The target is human mitochondrial genome maintenance exonuclease 1 (MGME1, UniProt Q9BQP7).

Target sequence: VPQNWFPIFNPERSDKPNASDPSVPLKIPLQRNVIPSVTRVLQQTMTKQQVFLLERWKQRMILELGEDGFKEYTSNVFLQGKRFHEALESILSPQETLKERDENLLKSGYIESVQHILKDVSGVRALESAVQHETLNYIGLLDCVAEYQGKLCVIDWKTSEKPKPFIQSTFDNPLQVVAYMGAMNHDTNYSFQVQCGLIVVAYKDGSPAHPHFMDAELCSQYWTKWLLRLEEYTEKKKNQ

Starting minibinder sequence: SPELAEELVQSIEWLAKEVEELLRMGDLWYAAWMARMAVDFAEDLGDPELVRLAAELIVLVARIAGRPELVEEAIRVFEELARRNPDPEIREIAEEAIRRLREL

The predicted pose of the binder on its target:
Amino acid sequence: VPQNWFPIFNPERSDKPNASDPSVPLKIPLQRNVIPSVTRVLQQTMTKQQVFLLERWKQRMILELGEDGFKEYTSNVFLQGKRFHEALESILSPQETLKERDENLLKSGYIESVQHILKDVSGVRALESAVQHETLNYIGLLDCVAEYQGKLCVIDWKTSEKPKPFIQSTFDNPLQVVAYMGAMNHDTNYSFQVQCGLIVVAYKDGSPAHPHFMDAELCSQYWTKWLLRLEEYTEKKKNQ
Amino acid sequence: SPELAEELVQSIEWLAKEVEELLRMGDLWYAAWMARMAVDFAEDLGDPELVRLAAELIVLVARIAGRPELVEEAIRVFEELARRNPDPEIREIAEEAIRRLREL
Repeated sequence: VPQNWFPIFNPERSDKPNASDPSVPLKIPLQRNVIPSVTRVLQQTMTKQQVFLLERWKQRMILELGEDGFKEYTSNVFLQGKRFHEALESILSPQETLKERDENLLKSGYIESVQHILKDVSGVRALESAVQHETLNYIGLLDCVAEYQGKLCVIDWKTSEKPKPFIQSTFDNPLQVVAYMGAMNHDTNYSFQVQCGLIVVAYKDGSPAHPHFMDAELCSQYWTKWLLRLEEYTEKKKNQ
Repeated sequence: SPELAEELVQSIEWLAKEVEELLRMGDLWYAAWMARMAVDFAEDLGDPELVRLAAELIVLVARIAGRPELVEEAIRVFEELARRNPDPEIREIAEEAIRRLREL
């Protein structure tokens, strides 16, 4: 149980975006500051078992590919992930232009993988948008806020390769989503709040992506775990 | 090495505890994800008893979830394991897991 509880939802904020808002999704720019990002907090508070599992995966990949092969593989995975997020932002933006749409960017297995999910996504409110929790002092960059099957969600897009689909993922994807959610719900740049989350795992070979919906109750349970990780991070920094 | 084997056992035990917590939270998909990771690491160790533990976790999650798509994915995991693994004891564990999953 965290020592300093803080609610994930803001009772003074509407669950519904203002009808008079512009139709263009919010894209709050990420500001440099000294407060930690969600991903840094999670990376700095991994258990030794999480670290061991990830290092074991790395060593297996190096054994199979060689060190140079592994570097090339990880660079390609990173590049493909960036291209995937760029493509999704372009697809979901209502005001995209021709110079923002690269035909090769849209021709990926990952984009094919999410097509059935995208049909259920509407009402996009934010894309690649910064969030800051000014009270708890952390920042993030959320991928998307939109309705999924009629529920307004913080949506996080993840890529996965089939030969070793589970080892590349972080163990903490749900914590990342709820951390963004809690920050957004208390960020003065936003006038509405979100109570649900969605993690979408897209596959390189174009296989149908898996949507993982998190309702408000589940998000609240993960929020408690996020607060513990943030508390652990803060304590580690006090001792430095 | 003995130190590597011990850390794998500890990590699989940690994954089992995470699966139990995720099931209590009602996050059935993430519970299935963690159980499948346990299979991967048990296979790395090549220890049939750890593979059996991971298989029990996957079957447990599939039963509690009651979701056909999770059952089908679990079957696929064990079909690949049975197809590629040279150890006949591990292949038998995978085949038994498939039989149990098909009865759900």

All structures and effects on binding described here come from computation, and none has been measured.

## Mutant 1: E7F, D27S, D44E

With E7F, D27S and D44E, the design is expected to be a far weaker binder, so the starting sequence remains the running best. In the starting model, binder Glu7 in helix 1 lies against target Phe52, and binder Asp44 in helix 2 forms a salt bridge with target Arg60. Binder Asp27, in the loop between these helices, hydrogen-bonds to target His212 and Tyr222 and touches Leu218.

The mutant cannot be placed reliably on the target, so its contacts are unknown. A short, neutral serine may fail to replace the aspartate's hydrogen bonds, but any of the three mutations could contribute.

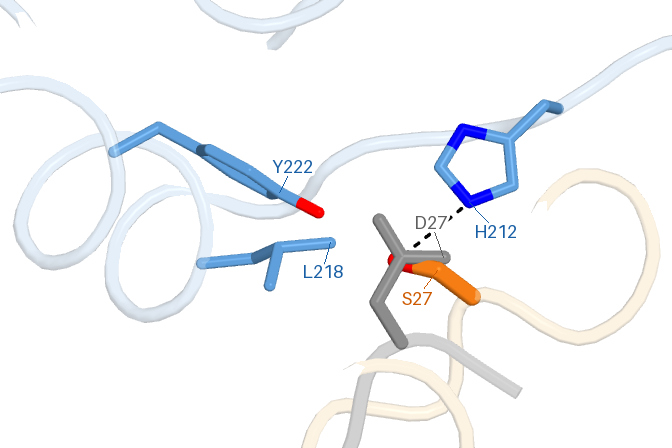
D27S is shown near target His212, Leu218 and Tyr222, with the old side chain gray, the new one orange and target residues blue. Only one of the repeated predictions is pictured each time, with dashes for its possible hydrogen bonds; the text counts only contacts that most of the models share.

## Mutant 2: A32I, L53R, L60R

The combination of A32I, L53R and L60R comes out ahead in the prediction and becomes the running best. Binder position 32 is in helix 2, and binder positions 53 and 60 are in helix 3. None keeps a contact with the target before or after, so contacts do not explain the gain. Exchanging two leucines for charged arginines may suit the binder's own surface, though their effect cannot be separated from that of A32I.

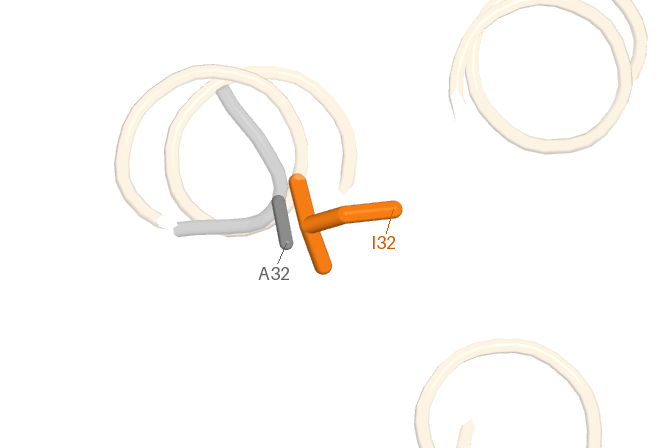
A32I is shown, with no target residue near enough to draw.

## Mutant 3: W14L

W14L is predicted to diminish binding and is not kept. In helix 1, binder Trp14 spreads across target Gln49, Gln50, Leu53 and Phe171, whereas leucine reaches only Gln49. Binder Leu4, Leu8 and Ser11 also lose contact with target Phe52. Binder Gln10 now touches that ring, and binder Glu7 gains a salt bridge with target Arg56, but these do not make up the loss. The broad indole probably bridges a surface that leucine is too small to span.

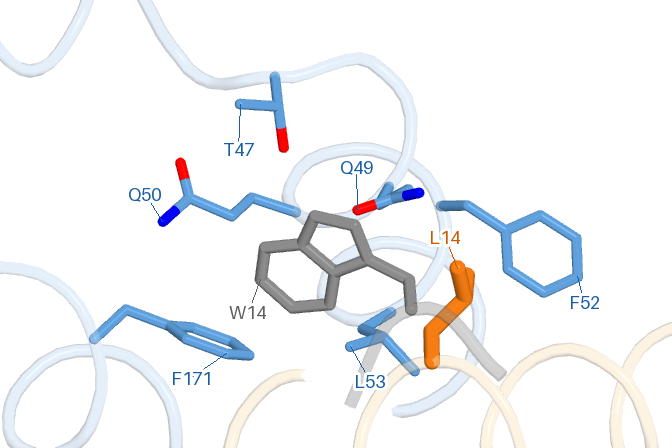
W14L is shown with target Thr47, Gln49, Gln50, Phe52, Leu53 and Phe171.

## Mutant 4: I32L

The I32L mutant is expected to be a stronger binder and takes over as the running best. Neither side chain at this helix 2 position makes a lasting target contact. Isoleucine branches at the beta carbon, close to the backbone, while the equally large leucine fits a helix more readily. The gain may therefore come from steadying a helix that carries much of the interface.

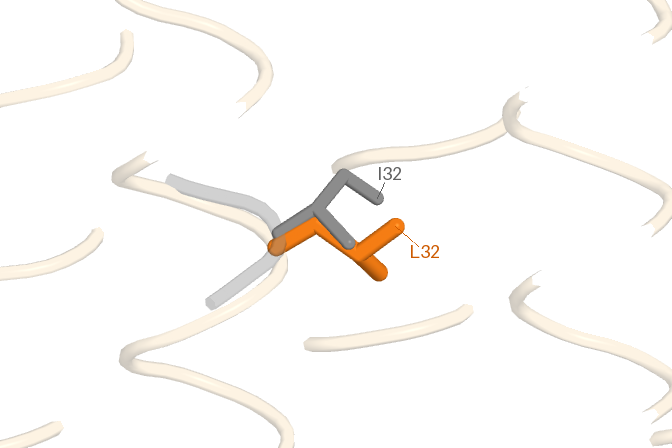
I32L is shown, with the target too distant to appear.

## Mutant 5: L32I, R36L, V39A

Together, L32I, R36L and V39A leave predicted binding about the same, and the running best stands. All three lie in helix 2, where only binder Arg36 brushes the target, at Pro163 and Lys164. Leucine loses that touch. Binder Trp29, Trp33 and Phe41 gain contacts with target Pro165, Lys164 and Arg60, respectively, while binder Leu4 leaves target Arg56. Since isoleucine alone is less favorable at position 32, the other mutations may offset its cost.

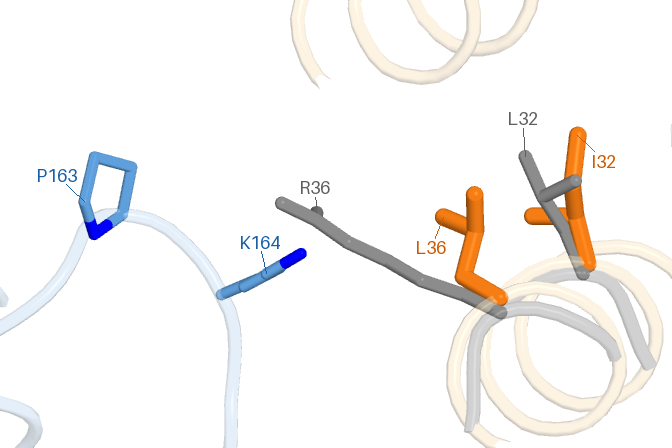
R36L and L32I are shown with target Pro163 and Lys164.

## Mutant 6: L32A, V51I, A54V

A mutant carrying L32A, V51I and A54V comes out roughly level in the prediction and is set aside. Binder position 32 and the helix 3 positions 51 and 54 have no stable target contact in either form, although binder Leu4 again loses target Arg56. Alanine favors helices, which may let it stand in for leucine, unless the larger helix 3 side chains are compensating.

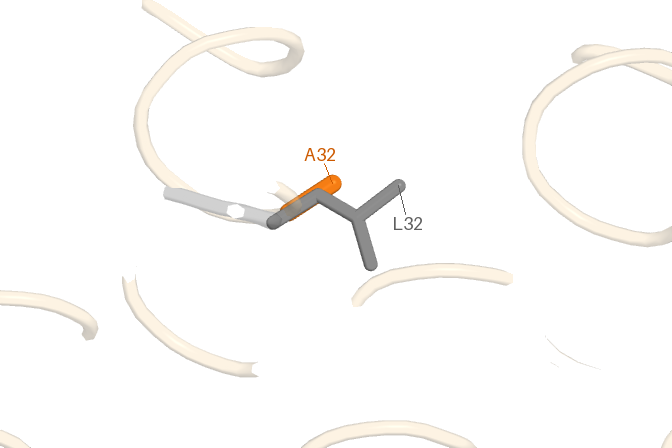
L32A is shown, with no target residue in drawing range.

## Mutant 7: L32A, E79A, A94L

Little change in binding is predicted for L32A with E79A and A94L, so the running best keeps Leu32. These sites, in binder helices 2, 4 and 5, hold no target contact before or after. Elsewhere, binder Trp33 gains a hydrogen bond to the backbone of target Pro165, and binder Asp40 and Phe41 meet target Phe166 and Arg60, respectively. Binder Met25 loses its backbone hydrogen bond to target Gln221, and binder Leu4 loses target Arg56. The gains and losses may cancel.

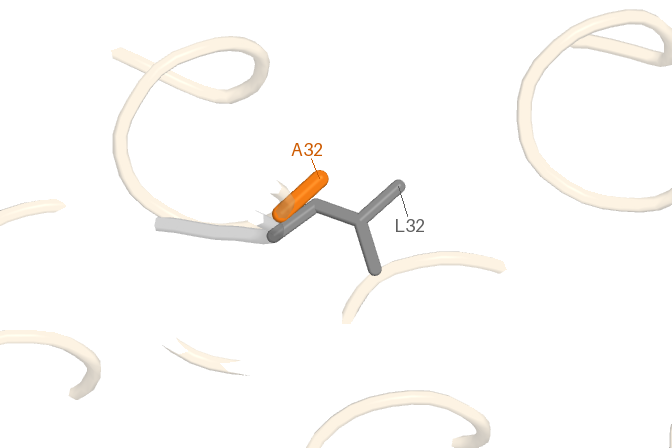
The L32A site is shown, too far from target residues for any to be drawn.

## Mutant 8: L32V, A74V

Pairing L32V with A74V puts the design behind in the prediction, and both are dropped. Neither binder position 32 nor position 74 in helix 4 engages the target in either form, so contacts offer no explanation. Both mutations put a beta-branched residue into a helix, and either could unsettle the fold.

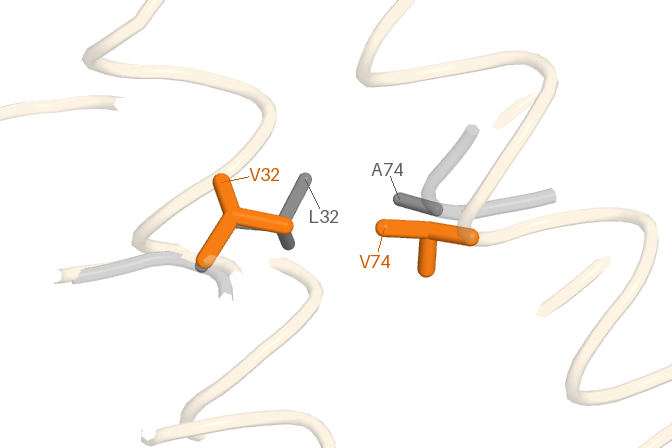
L32V and A74V are shown, with no target residue close by.

## Mutant 9: M37L

M37L is predicted to leave binding essentially unchanged and is not adopted. In the running best, binder Met37 in helix 2 rests against target Ile167 and Phe171. Leucine retains both contacts, and binder Trp33 also reaches target Ile167. This hydrophobic patch seems to accept either medium-sized nonpolar side chain.

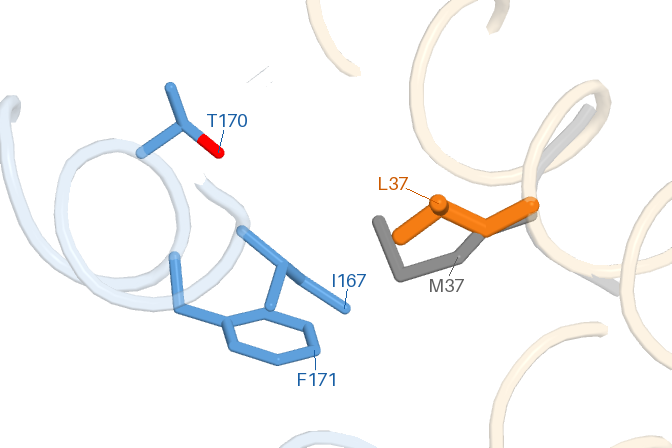
M37L is shown with target Ile167, Thr170 and Phe171.

## Mutant 10: A5K, V51I

A5K and V51I are predicted to boost binding slightly, and both enter the running best. Binder position 5 in helix 1 and position 51 in helix 3 form no persistent target contact before or after. Lysine adds a positive charge and isoleucine a little nonpolar bulk, so the small benefit is presumably indirect and cannot be assigned to either alone.

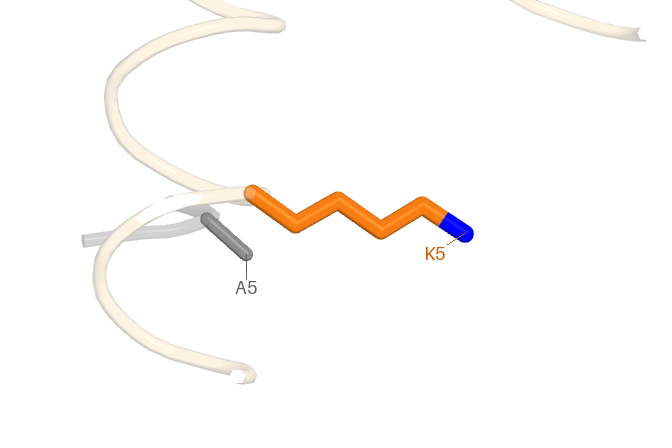
A5K is shown, with no target residue near enough to include.

## Mutant 11: M37L

On the updated running best, M37L comes out about even in the prediction, and methionine stays. Binder Met37 touches target Ile167 and Phe171, while leucine keeps Phe171 and trades Ile167 for Pro165. Binder Trp29 loses its hydrogen bond to target His210 and its contact with His212. Nonpolar contact with target Phe171 survives in both trials of this mutation, which may explain the tolerance.

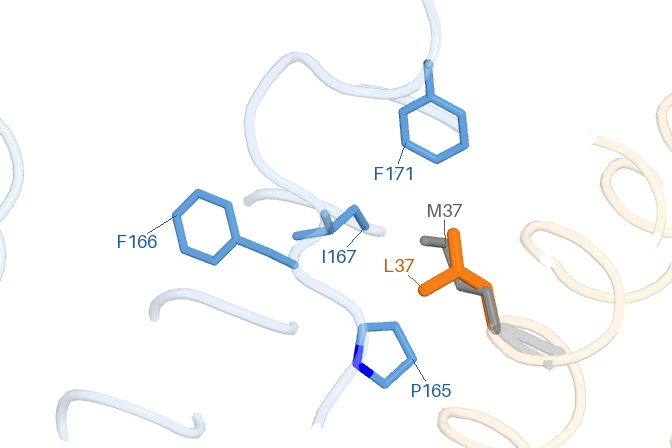
M37L is shown with target Pro165, Phe166, Ile167 and Phe171.

## Mutant 12: K5A, E73K

The K5A, E73K mutant falls far behind in the prediction and is discarded. Neither binder position 5 nor position 73 in helix 4 holds a target contact in either form, yet the contacts of helix 2 change. Binder Tyr30 loses its hydrogen bond to the backbone of target Thr170, binder Trp33 leaves that residue, and binder Asp40 loses its salt bridge with target Arg60. Instead, binder Trp29 and Tyr30 touch target Val201 and Phe171, respectively, and binder Trp33 hydrogen-bonds to the backbone of target Phe166.

Because Lys5 arrived with only a slight gain, the charge reversal at position 73 is the likelier cause, though it is not tested alone.

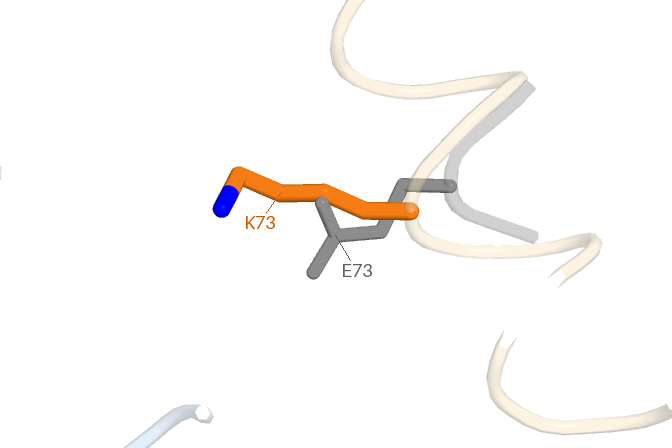
E73K is shown, with the target out of drawing range.

## Mutant 13: K5A, L32V, I51V

Combining K5A, L32V and I51V is expected to give a weaker binder, so the running best holds. These binder sites have no steady hold on the target before or after. Binder Tyr30 gains a hydrogen bond to target Asn173, while binder Asp40 loses its salt bridge with target Arg60. The mutant undoes the slightly helpful pair from mutant 10, and beta branching at position 32 may add to the cost.

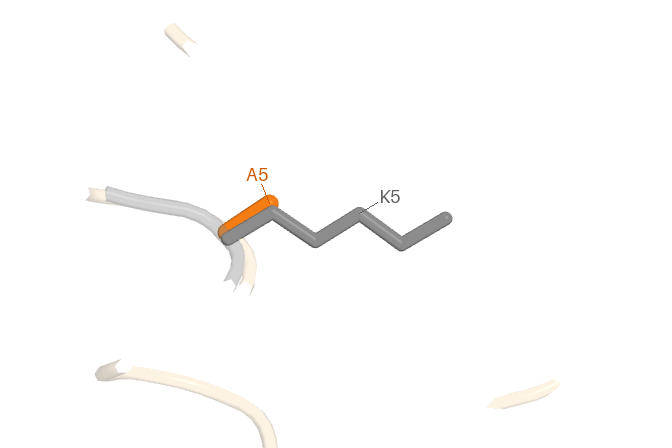
K5A is shown, with no target residue close enough to appear.

## Mutant 14: K5A, L32A, I51V

K5A, L32A and I51V are predicted to diminish binding slightly and are not carried forward. The mutated sites again lack lasting target contacts. Binder Tyr30 gains the hydrogen bond to target Asn173, and binder Leu4 loses target Arg56. This sequence differs from mutant 13 only at position 32, so its milder loss suggests that alanine suits helix 2 better than valine does.

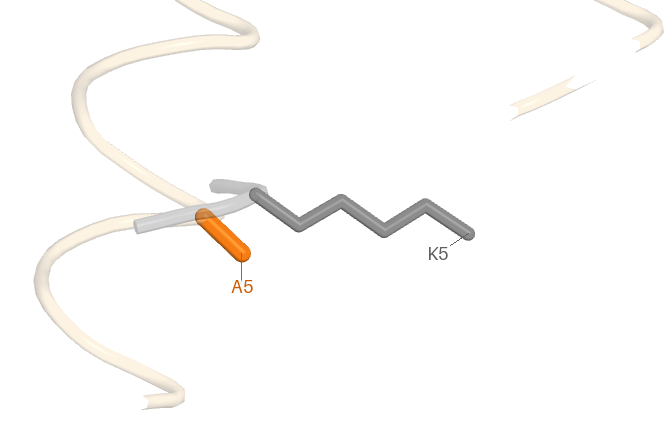
The K5A site is shown without target residues, as none lies nearby.

## The overall best design

Mutant 10 is the overall best and is expected to be a far stronger binder than the start, with a confidently modelled interface. It carries A5K, A32L, V51I, L53R and L60R.

Final sequence: SPELKEELVQSIEWLAKEVEELLRMGDLWYALWMARMAVDFAEDLGDPELIRRAAELIVRVARIAGRPELVEEAIRVFEELARRNPDPEIREIAEEAIRRLREL

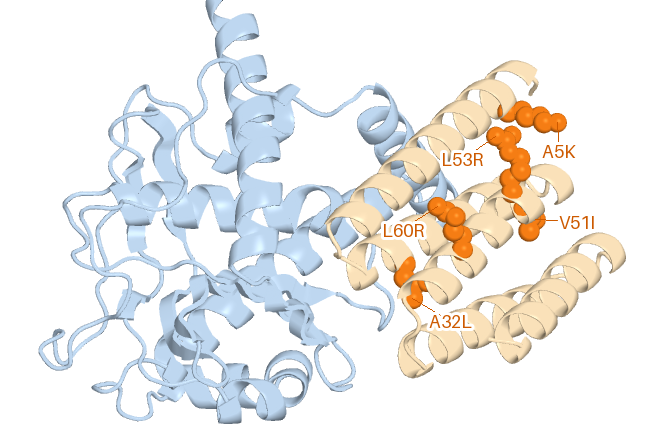
The whole final complex is shown with the target pale blue, the binder pale orange and side chains that differ from the start as orange spheres.

## What this target wants from a binder

The predictions favor a largely nonpolar face on binder helices 1 and 2, supported by polar contacts. On helix 1, a large aromatic at position 14 spans target Gln49, Gln50, Leu53 and Phe171. Binder Leu4, Leu8, Ser11 and Leu15 cover target Phe52 and Leu53, while binder Leu22 and Met25 meet target Tyr222. On helix 2, the aromatic Trp29, Tyr30 and Trp33 combine packing with hydrogen bonds, and binder Met34, Met37 and Phe41 cover the patch around target Ile167 and Phe171. Leucine serves about equally well at position 37.

Acidic binder residues complete the modelled interface: Glu21 pairs with target Lys225, Asp40 with target Arg60 and Asp44 with target Arg56, while Asp27 hydrogen-bonds to target His212 and Tyr222. Most of these roles rest on the model's contacts rather than on single mutations.

Every retained mutation lies away from direct contact, so the predictions favor preserving this face and tuning the scaffold behind it, with leucine or perhaps alanine at binder position 32. They disfavor shrinking Trp14 to leucine and, on balance, beta branching at position 32. The largest predicted losses come from E7F, D27S and D44E together, and from E73K combined with K5A.